This site on Rof, a transcriptional antiterminator from Gammaproteobacteria, mixes exposed hydrophobic side chains with arginines, an aspartate and open strand backbone. An antibody Fv has to cover the nonpolar surface without stranding the polar groups beside it.

Target sequence: MSDNPYQPIACGLHESYQYAVMSRTRLNLTWRDDAGQIHQARVLPIDVVTRNKAEYLIVRDPSGEALTVRLDRILGVINLTTGKNLE

Starting Fv: VH: EVQLVQSGAEVKKPGASVKVSCKASGYTSTSSLMHWVRQAPGQGLEWIGGILSYSQLTKYRQKFQGRVTMTADTSTSTVYMELSSLRSEDTAVYYCARPYYNTEDGIVALGFGVWGQGTLVTVSS VL: DVQVTQSPSSLSASVGDRVTITCRSSQSVEDDDGYNDLSWYLHKPGKAPQLLIYEASNRASGVPDRFSGSGSGTDFTLTISSLQPEDFATYYCMQLYDPPYTFGQGTKVEIK

Backbone model:
């Protein structure tokens, strides 16, 4: 499952992730992992990074561990401060 | 481990600008969050603002809005903070800082766990 | 803006003493998941601040277990169970709940 080429996400959504990192906004995040399994969790966004021409959100998950989510594999995201979808 | 190395001390006159650098090493990302904090003599610590180096998205404490500019050069893993229209009250040690995390072992410390060594900026007539 | 206020401003203590420093925020820094975005730092002259405690009660890596944090919402405590000579420093709390992020005024701990 790890081979799919990265597809850039919409600029507005990318900006929203960055703003959430800067403001430490907690998110309800739904994403597909490298094995294709779907996860949903409350997370704290820690950083947005680029590696090998792909873009990633670094989050702390409910167990307190840092993990990496490729931005184009995020299926849904809710800003837990506002209760609204990130745009 | 990530290390942050800052540029050397600066002496400036009122009205000038200063640009402090903070170079990150030990990290493989090309985009990274960085905060800036200062401490004036005899005072406490004060958050100035932050930057995400990937997009150069910035957030500044309002009192610095219009005088501070944070930028990044991802090719050298260096973040800059420039403070303009300097006044004597801007004399301080300036620090870059950020949270520590390591995604290989899942460790994260959400306070500011990584700090630069500090840069003394002196503003004197 | 969230303000944080420390007390005391300074204290003197002997090696081996139990030391308690408090931090109060002007509004709750606890999120809906129960995480308290309050951290504690040690700062010595000529050195960068050092993270001791994050999220109210978690010790940072390498921090001795004599340092502990407690509290929730608006009231937080840093405790040093048995003061050591190297613990002479100024201590700061900081809220990371809502920007602008803010530090307490600091508590200077002097060893008699």
């Amino acid at each position: 499952m790890s081979d799919n080429p990265y597809q850039p996400i919409a600029c507005g959504l990318h900006e929203s992730y960055q703003y959430a990192v800067m403001s430490r906004t907690r998110l309800n995040l739904t994403w597909r992992d490298d094995a294709g399994q779907i996860h949903q969790a409350r997370v704290l966004p820690i950083d947005v990074v680029t590696r090998n021409k792909a873009e990633y959100l670094i989050v702390r998950d409910p167990s307190g561990e840092a993990l990496t989510v490729r931005l184009d594999r995020i299926l849904g995201v809710i800003n837990l401060t506002t209760g609204k979808n990130l745009e | 481990e990530v290390q942050l190395v800052q540029s050397g001390a600066e002496v400036k006159k009122p009205g000038a600008s200063v640009k402090v650098s903070c170079k990150a090493s030990g990290y493989t990302s090309t985009s990274s969050l960085m905060h800036w904090v200062r401490q004036a003599p005899g005072q406490g610590l004060e958050w100035i603002g932050g930057i995400l180096s990937y997009s150069q998205l910035t957030k500044y404490r309002q009192k610095f809005q219009g005088r501070v500019t944070m930028t990044a050069d991802t090719s050298t893993s260096t973040v800059y903070m420039e403070l303009s229209s300097l006044r004597s009250e801007d004399t301080a040690v300036y620090y870059c800082a950020r949270p520590y995390y390591n995604t290989e072992d899942g460790i994260v410390a959400l306070g500011f766990g990584v700090w630069g060594q500090g840069t003394l900026v002196t503003v004197s007539s | 803006d969230v303000q944080v206020t420390q007390s005391p401003s300074s204290l003197s203590a002997s090696v081996g003493d139990r030391v308690t420093i408090t931090c109060r925020s002007s509004q709750s820094v606890e999120d809906d998941d129960g995480y308290n975005d309050l951290s504690w730092y040690l700062h010595k002259p000529g050195k960068a601040p050092q993270l001791l405690i994050y999220e109210a009660s978690n010790r940072a890596s390498g921090v001795p277990d004599r340092f502990s944090g407690s509290g929730s919402g608006t009231d937080f405590t840093l405790t040093i169970s048995s003061l050591q000579p190297e613990d002479f420093a100024t201590y700061y709390c900081m809220q990371l709940y809502d920007p602008p992020y803010t530090f307490g005024q600091g508590t200077k701990v002097e060893i008699k």

All structures and binding outcomes here are computed predictions, not measurements. H: and L: mark the binder's heavy and light chains, and target residues have no prefix. Numbering runs sequentially along each chain, without an antibody scheme. Each step modifies the parent, the best design so far, and is compared with it.

## Step 1: H:N102Y

H:N102Y replaces a CDR-H3 asparagine that has no lasting contact with Rof. The prediction flags a possible affinity loss. The tyrosine finds no partner either, and although L:D32 gains a salt bridge to R42, the contacts do not explain the loss. The parent stays.

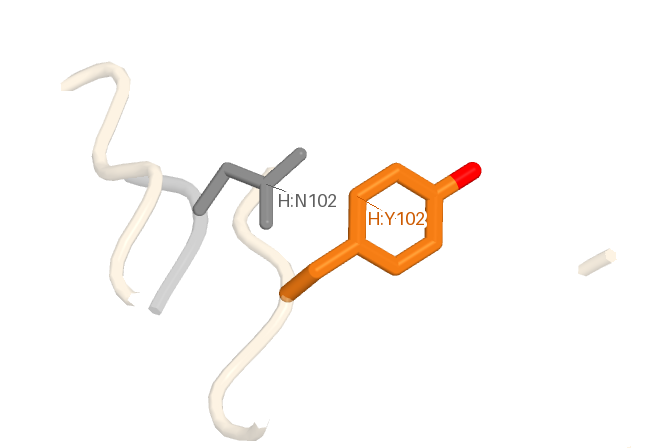
H:N102Y, with the old side chain gray and the new one orange; target residues, blue in other close-ups, are too distant to draw. In every panel, a dashed line is a polar contact in that particular model; the description keeps to bonds found in a majority of the models.

## Step 2: H:L110D

H:L110D puts a charge in place of a CDR-H3 leucine lying against L44, I46 and R60. The variant is predicted to engage Rof more strongly than the parent and is carried forward. The aspartate forms salt bridges with R24 and R60, while L:D32 pairs with R42 and L:E55 settles against R60. Matching the arginines' charge is probably worth more here than hydrophobic cover.

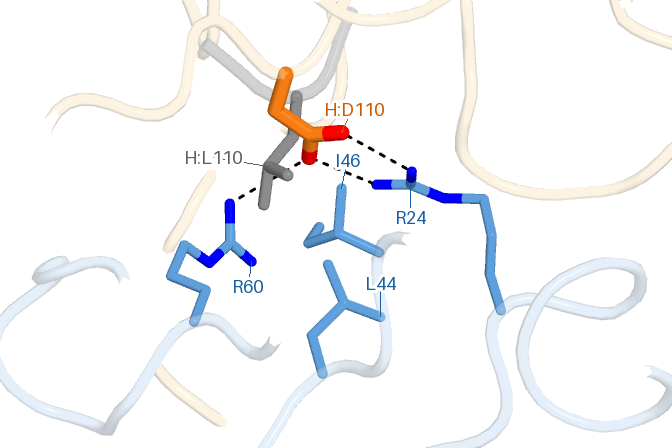
H:L110D with target residues R24, L44, I46 and R60.

## Step 3: H:S32N

H:S32N enlarges a CDR-H1 serine that hydrogen-bonds to Q18 and, through its backbone, to D47 and the V48 backbone. The modelled effect is unfavorable, so serine stays. Asparagine bonds to the same residues, but the backbone pairing with V48 goes, H:L52 leaves V21, and H:Y54 leaves V48 and V49. The extra bulk may displace neighboring CDR-H2.

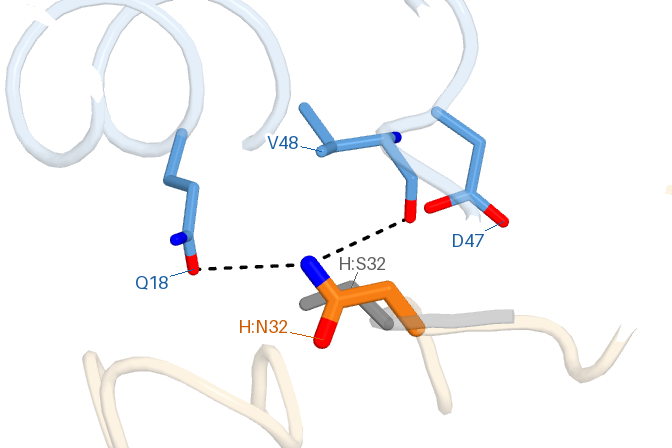
H:S32N with target residues Q18, D47 and V48.

## Step 4: H:S31L, L:Y35G and L:Y101T

H:S31L removes a CDR-H1 serine bonded to D47. L:Y35G removes a CDR-L1 tyrosine that rests on R60 and bonds to the P62 and G64 backbone. L:Y101T replaces a CDR-L3 tyrosine contacting R24 and the M22 backbone. Together they are expected to worsen binding and are dropped.

None of the new residues holds a contact. CDR-H1 loses its bonds to T50 and Q18, although salt bridges appear from H:R98 to D47 and L:D37 to R60. Lost aromatic cover is a plausible cause, but no substitution is isolated.

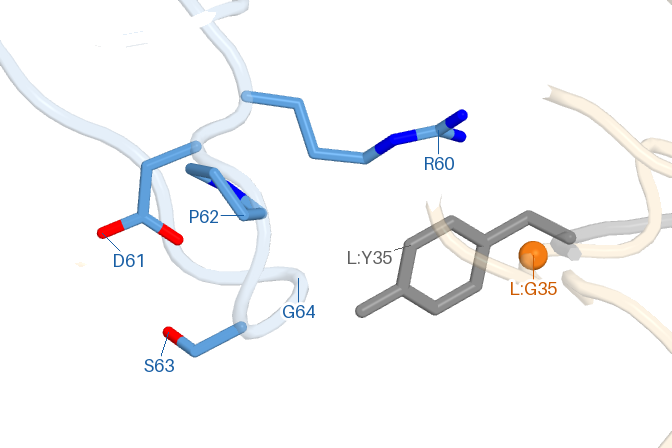
L:Y35G with target residues R60 through G64.

## Step 5: H:V108L

H:V108L lengthens a CDR-H3 valine touching I46 and A66. The prediction flags a possible affinity gain, and this becomes the parent. Leucine spans I46 and R60, while CDR-H1 gives up hydrogen bonds to Q18, V48 and T50. Covering the aliphatic stem of R60 may supply the benefit.

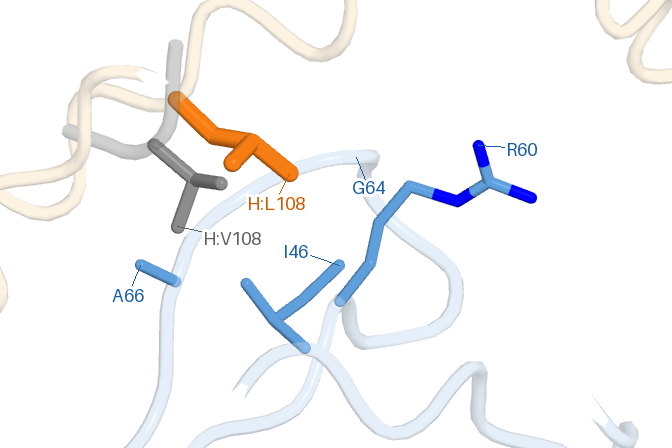
H:V108L with target residues I46, R60, G64 and A66.

## Step 6: H:Y101W and H:G106S

In CDR-H3, H:Y101W replaces a tyrosine that lies against I46, D47 and I58 and hydrogen-bonds to D47. H:G106S replaces a glycine paired with the A66 backbone. The variant is modelled to bind less strongly than the parent and is dropped. Tryptophan shifts from I46 to V49 and lacks the D47 bond, while serine keeps the pairing and touches E65. The missing hydroxyl may matter, though either substitution could be responsible.

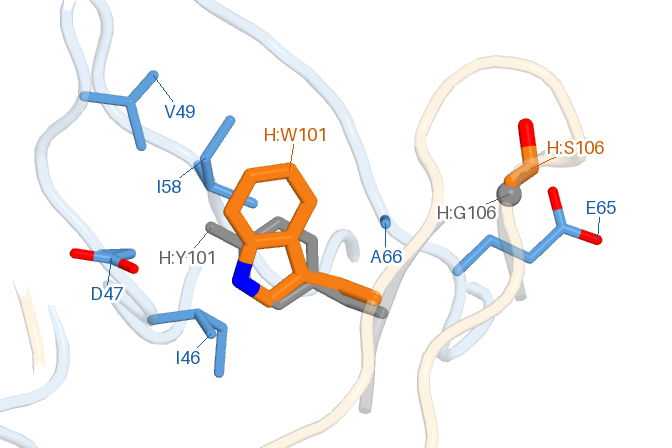
H:Y101W and H:G106S with target residues I46, D47, V49, I58, E65 and A66.

## Step 7: H:S32N

H:S32N returns in a parent whose serine holds only its backbone bond to D47. The computed result is unfavorable, and serine stays. Asparagine adds hydrogen bonds to Q18 and the V48 backbone and leans on V48. These gains do not explain the loss; fitting the larger amide may carry a cost of its own.

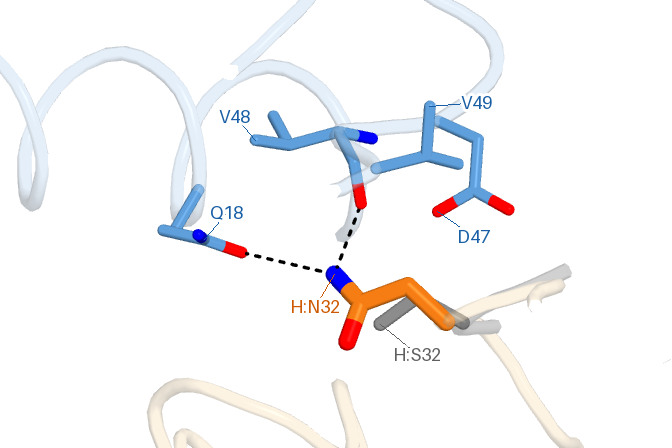
H:S32N with target residues Q18, D47, V48 and V49.

## Step 8: H:I51L

Consider H:I51L, at a CDR-H2 position that only grazes M22. It is expected to leave binding about the same, and the parent stays. Leucine is equally marginal to M22, so side-chain branching probably matters little here.

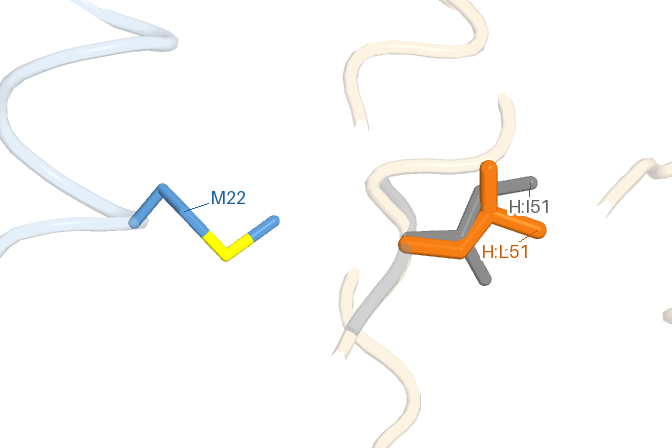
H:I51L with target residue M22.

## Step 9: H:L108M

H:L108M puts a flexible, unbranched side chain where leucine covers I46 and R60. The prediction flags a probable, though uncertain, affinity loss, and leucine stays. Methionine keeps those contacts and reaches E65 and A66, while H:S55 loses packing against Q18. The cost of ordering methionine may outweigh its reach.

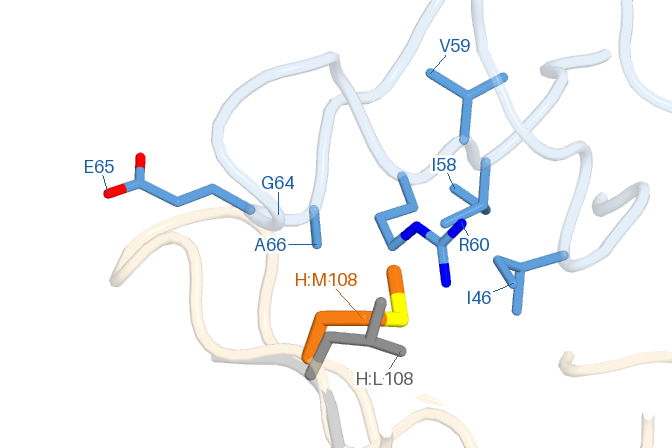
H:L108M with nearby target residues, including I46, R60, E65 and A66.

## Step 10: H:S31G, H:Y54K and L:Y35F

H:S31G trims a serine that now only brushes D47 and V49, and H:Y54K replaces a CDR-H2 tyrosine skimming V48 and T50. L:Y35F removes the hydroxyl from the tyrosine that covers R60 and bonds to the P62 and G64 backbone. The variant is predicted to engage Rof more strongly and becomes the parent.

Phenylalanine lies against R60 and G64, while glycine and lysine make only glancing contact. H:T30 and H:S32 regain backbone pairing with T50 and V48, though H:S55 loses its Q18 bond. A better-seated CDR-H1 may explain the gain, which belongs to the set as a whole.

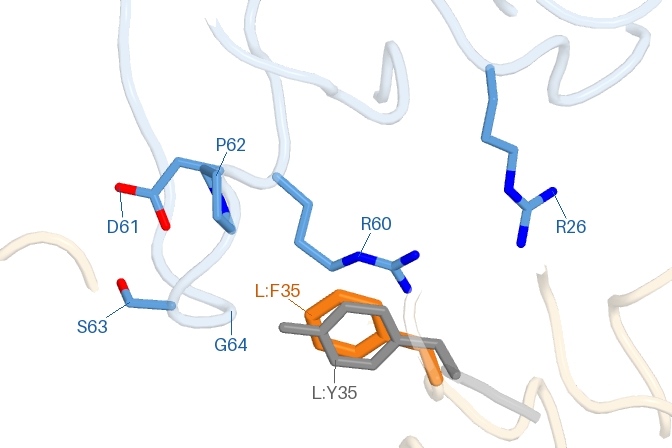
L:Y35F with target residues R26 and R60 through G64.

## Step 11: H:T30F

H:T30F replaces a CDR-H1 threonine whose side chain and backbone both bond to the T50 backbone. The predicted effect is essentially nil, and the parent stays. Phenylalanine preserves the backbone pairing and rests on R51, which may offset the lost side-chain bond.

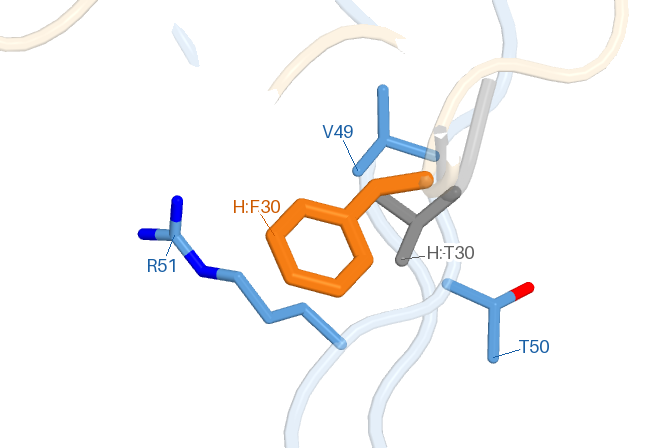
H:T30F with target residues V49, T50 and R51.

## Step 12: H:P99V and L:Y101L

H:P99V replaces a CDR-H3 proline set against I46, and L:Y101L replaces the tyrosine contacting R24 and the M22 backbone. The pair is expected to improve binding and is carried forward.

Valine only grazes I46, as leucine does R24. Elsewhere, H:S55 bonds to Q18, H:L108 reaches E65 and the L:Y97 backbone bonds to R26, while CDR-H1 loses its pairing with V48 and T50. The benefit seems indirect, perhaps a shift in how the loops sit, and cannot be assigned to either substitution.

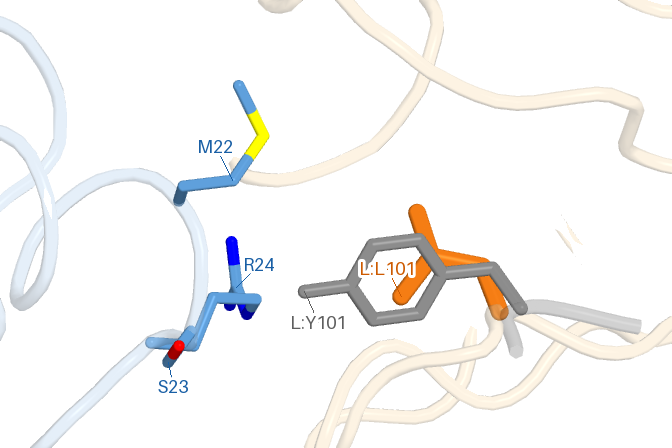
L:Y101L with target residues M22, S23 and R24.

## Step 13: H:I51A

H:I51A shortens the isoleucine at the fringe of M22. The prediction suggests little change in affinity, and the parent stays. Alanine remains marginal, while H:L52 and H:S55 lose packing against V21 and Q18. As with leucine, the result suggests that this side chain contributes little to the interface.

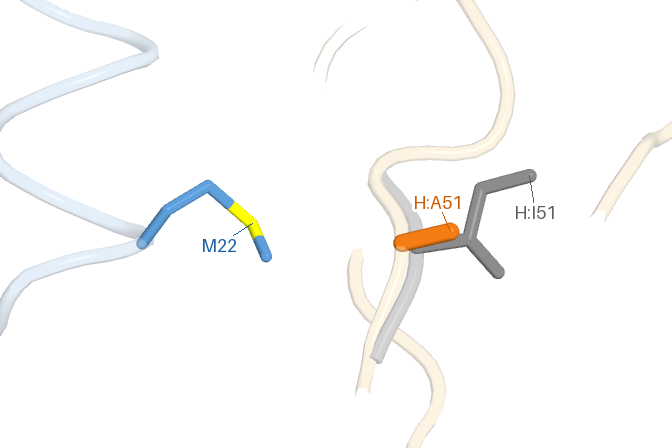
H:I51A with target residue M22.

## Step 14: H:G31S and H:T103I

H:G31S restores serine where glycine brushes D47 and V49. H:T103I replaces a CDR-H3 threonine lightly touching R51, I58 and T68. The variant is modelled to bind about as strongly as the parent, which stays. Serine remains peripheral, and isoleucine settles against R51. Unless their effects cancel, neither position seems demanding in this parent.

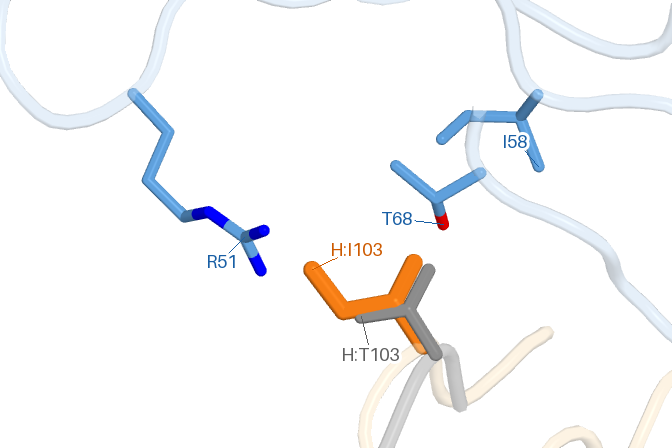
H:T103I with target residues R51, I58 and T68.

## Step 15: H:L52R and H:Y101I

H:L52R replaces a CDR-H2 leucine seated on the helix at Q18, V21 and M22. H:Y101I removes the tyrosine that covers I46 and I58 and bonds to D47. The predicted effect is strongly unfavorable, and both are dropped.

Arginine keeps the helix contacts and adds a D47 salt bridge and bonds to Q18 and the V48 backbone. Isoleucine retains only I46, and the H:L33 backbone loses D47. Burying a charge and losing the tyrosine could each outweigh the new bonds, but this step cannot separate them.

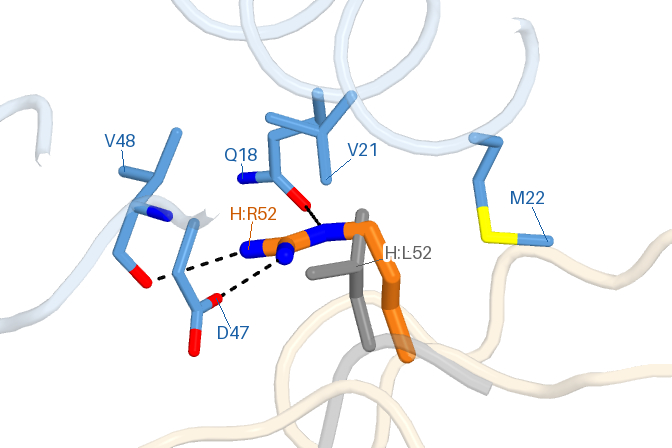
H:L52R with target residues Q18, V21, M22, D47 and V48.

## Step 16: H:L108V

Consider H:L108V, a reversion where leucine now touches I46, R60, E65 and A66. It is expected to leave binding largely alone, and leucine stays. Valine holds I46, R60 and A66, although L:Y97 lets go of R26. Unlike the valine replaced in step 5, this one reaches R60, which may be why length no longer matters.

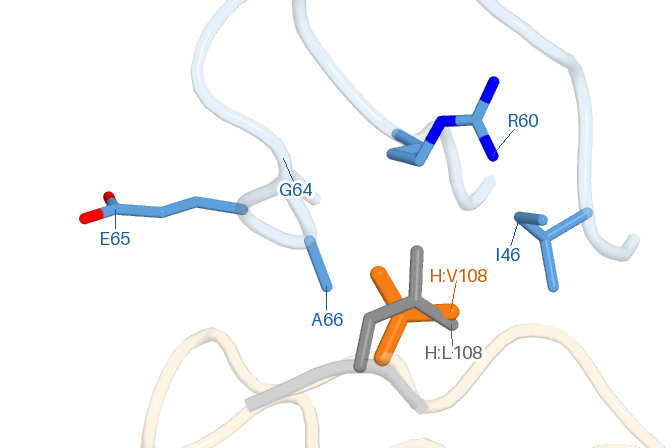
H:L108V with target residues I46, R60, G64, E65 and A66.

## Step 17: H:S32N, H:L108V and H:D110L

H:S32N alters the serine whose backbone bonds to D47, H:L108V shortens the leucine over I46, R60, E65 and A66, and H:D110L removes the aspartate bridging R24 and R60. The prediction flags a possible affinity loss, and the parent stays.

Asparagine adds a bond to the V48 backbone, and valine keeps the existing contacts. H:L110 touches R60 without the salt bridges, and L:L96 loses packing against R24. Earlier steps point to the lost charge and the asparagine as likelier causes than the valine.

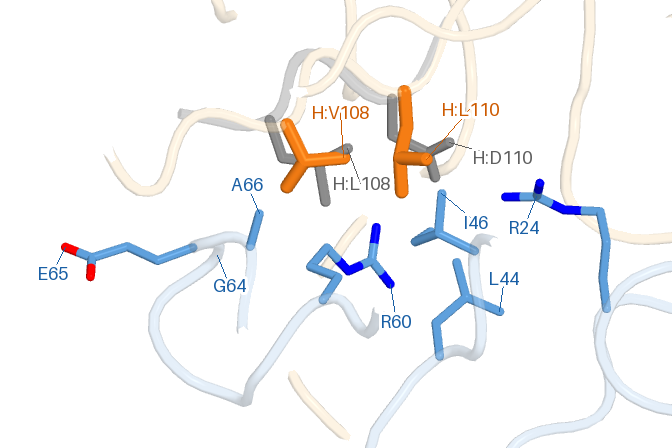
H:L108V and H:D110L with target residues including R24, L44, I46, R60 and A66.

## The resulting design

The best design is the parent from step 12, predicted to bind far better than the start and with a confidently modelled interface. It carries H:S31G, H:Y54K, H:P99V, H:V108L, H:L110D, L:Y35F and L:Y101L.

Final Fv: VH: EVQLVQSGAEVKKPGASVKVSCKASGYTSTGSLMHWVRQAPGQGLEWIGGILSKSQLTKYRQKFQGRVTMTADTSTSTVYMELSSLRSEDTAVYYCARVYYNTEDGILADGFGVWGQGTLVTVSS VL: DVQVTQSPSSLSASVGDRVTITCRSSQSVEDDDGFNDLSWYLHKPGKAPQLLIYEASNRASGVPDRFSGSGSGTDFTLTISSLQPEDFATYYCMQLYDPPLTFGQGTKVEIK

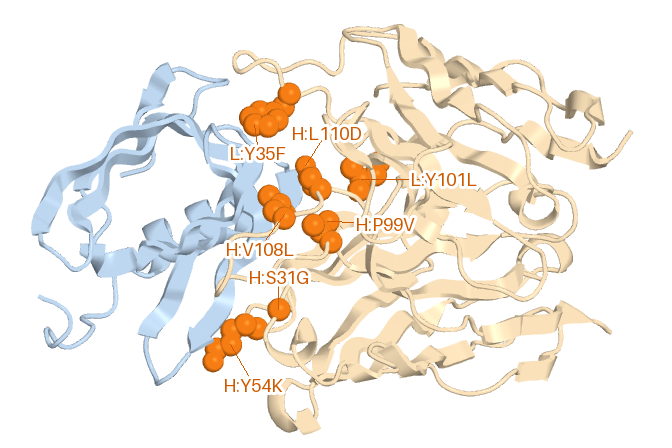
The final complex, with Rof pale blue, the binder pale orange and side chains that differ from the start as orange spheres.

## What Rof wants from a binder

The predictions favor carboxylates facing the arginines. H:D110 bridges R24 and R60, while L:D31, L:D32, L:D33, L:D37 and L:E55 together engage R24, R26, R42 and R60. Beside these charges they favor nonpolar cover: leucine or valine at H:108 over I46 and R60, and probably an aromatic ring at L:35, where the hydroxyl appears dispensable. Combined substitutions also support keeping H:Y101 against I46, D47 and I58, and H:L52 on the helix. Backbone bonds from H:S32 and H:L33 to D47, H:G106 to A66, and CDR-L3 to R24 and R26 hold the loops against the target.

H:30, H:51 and probably H:31 and H:103 tolerate some change. The predictions disfavor asparagine at H:32, tyrosine at H:102, leucine at H:110 and probably methionine at H:108. Added contacts alone are a poor guide, since several larger side chains make more of them while predicted binding falls.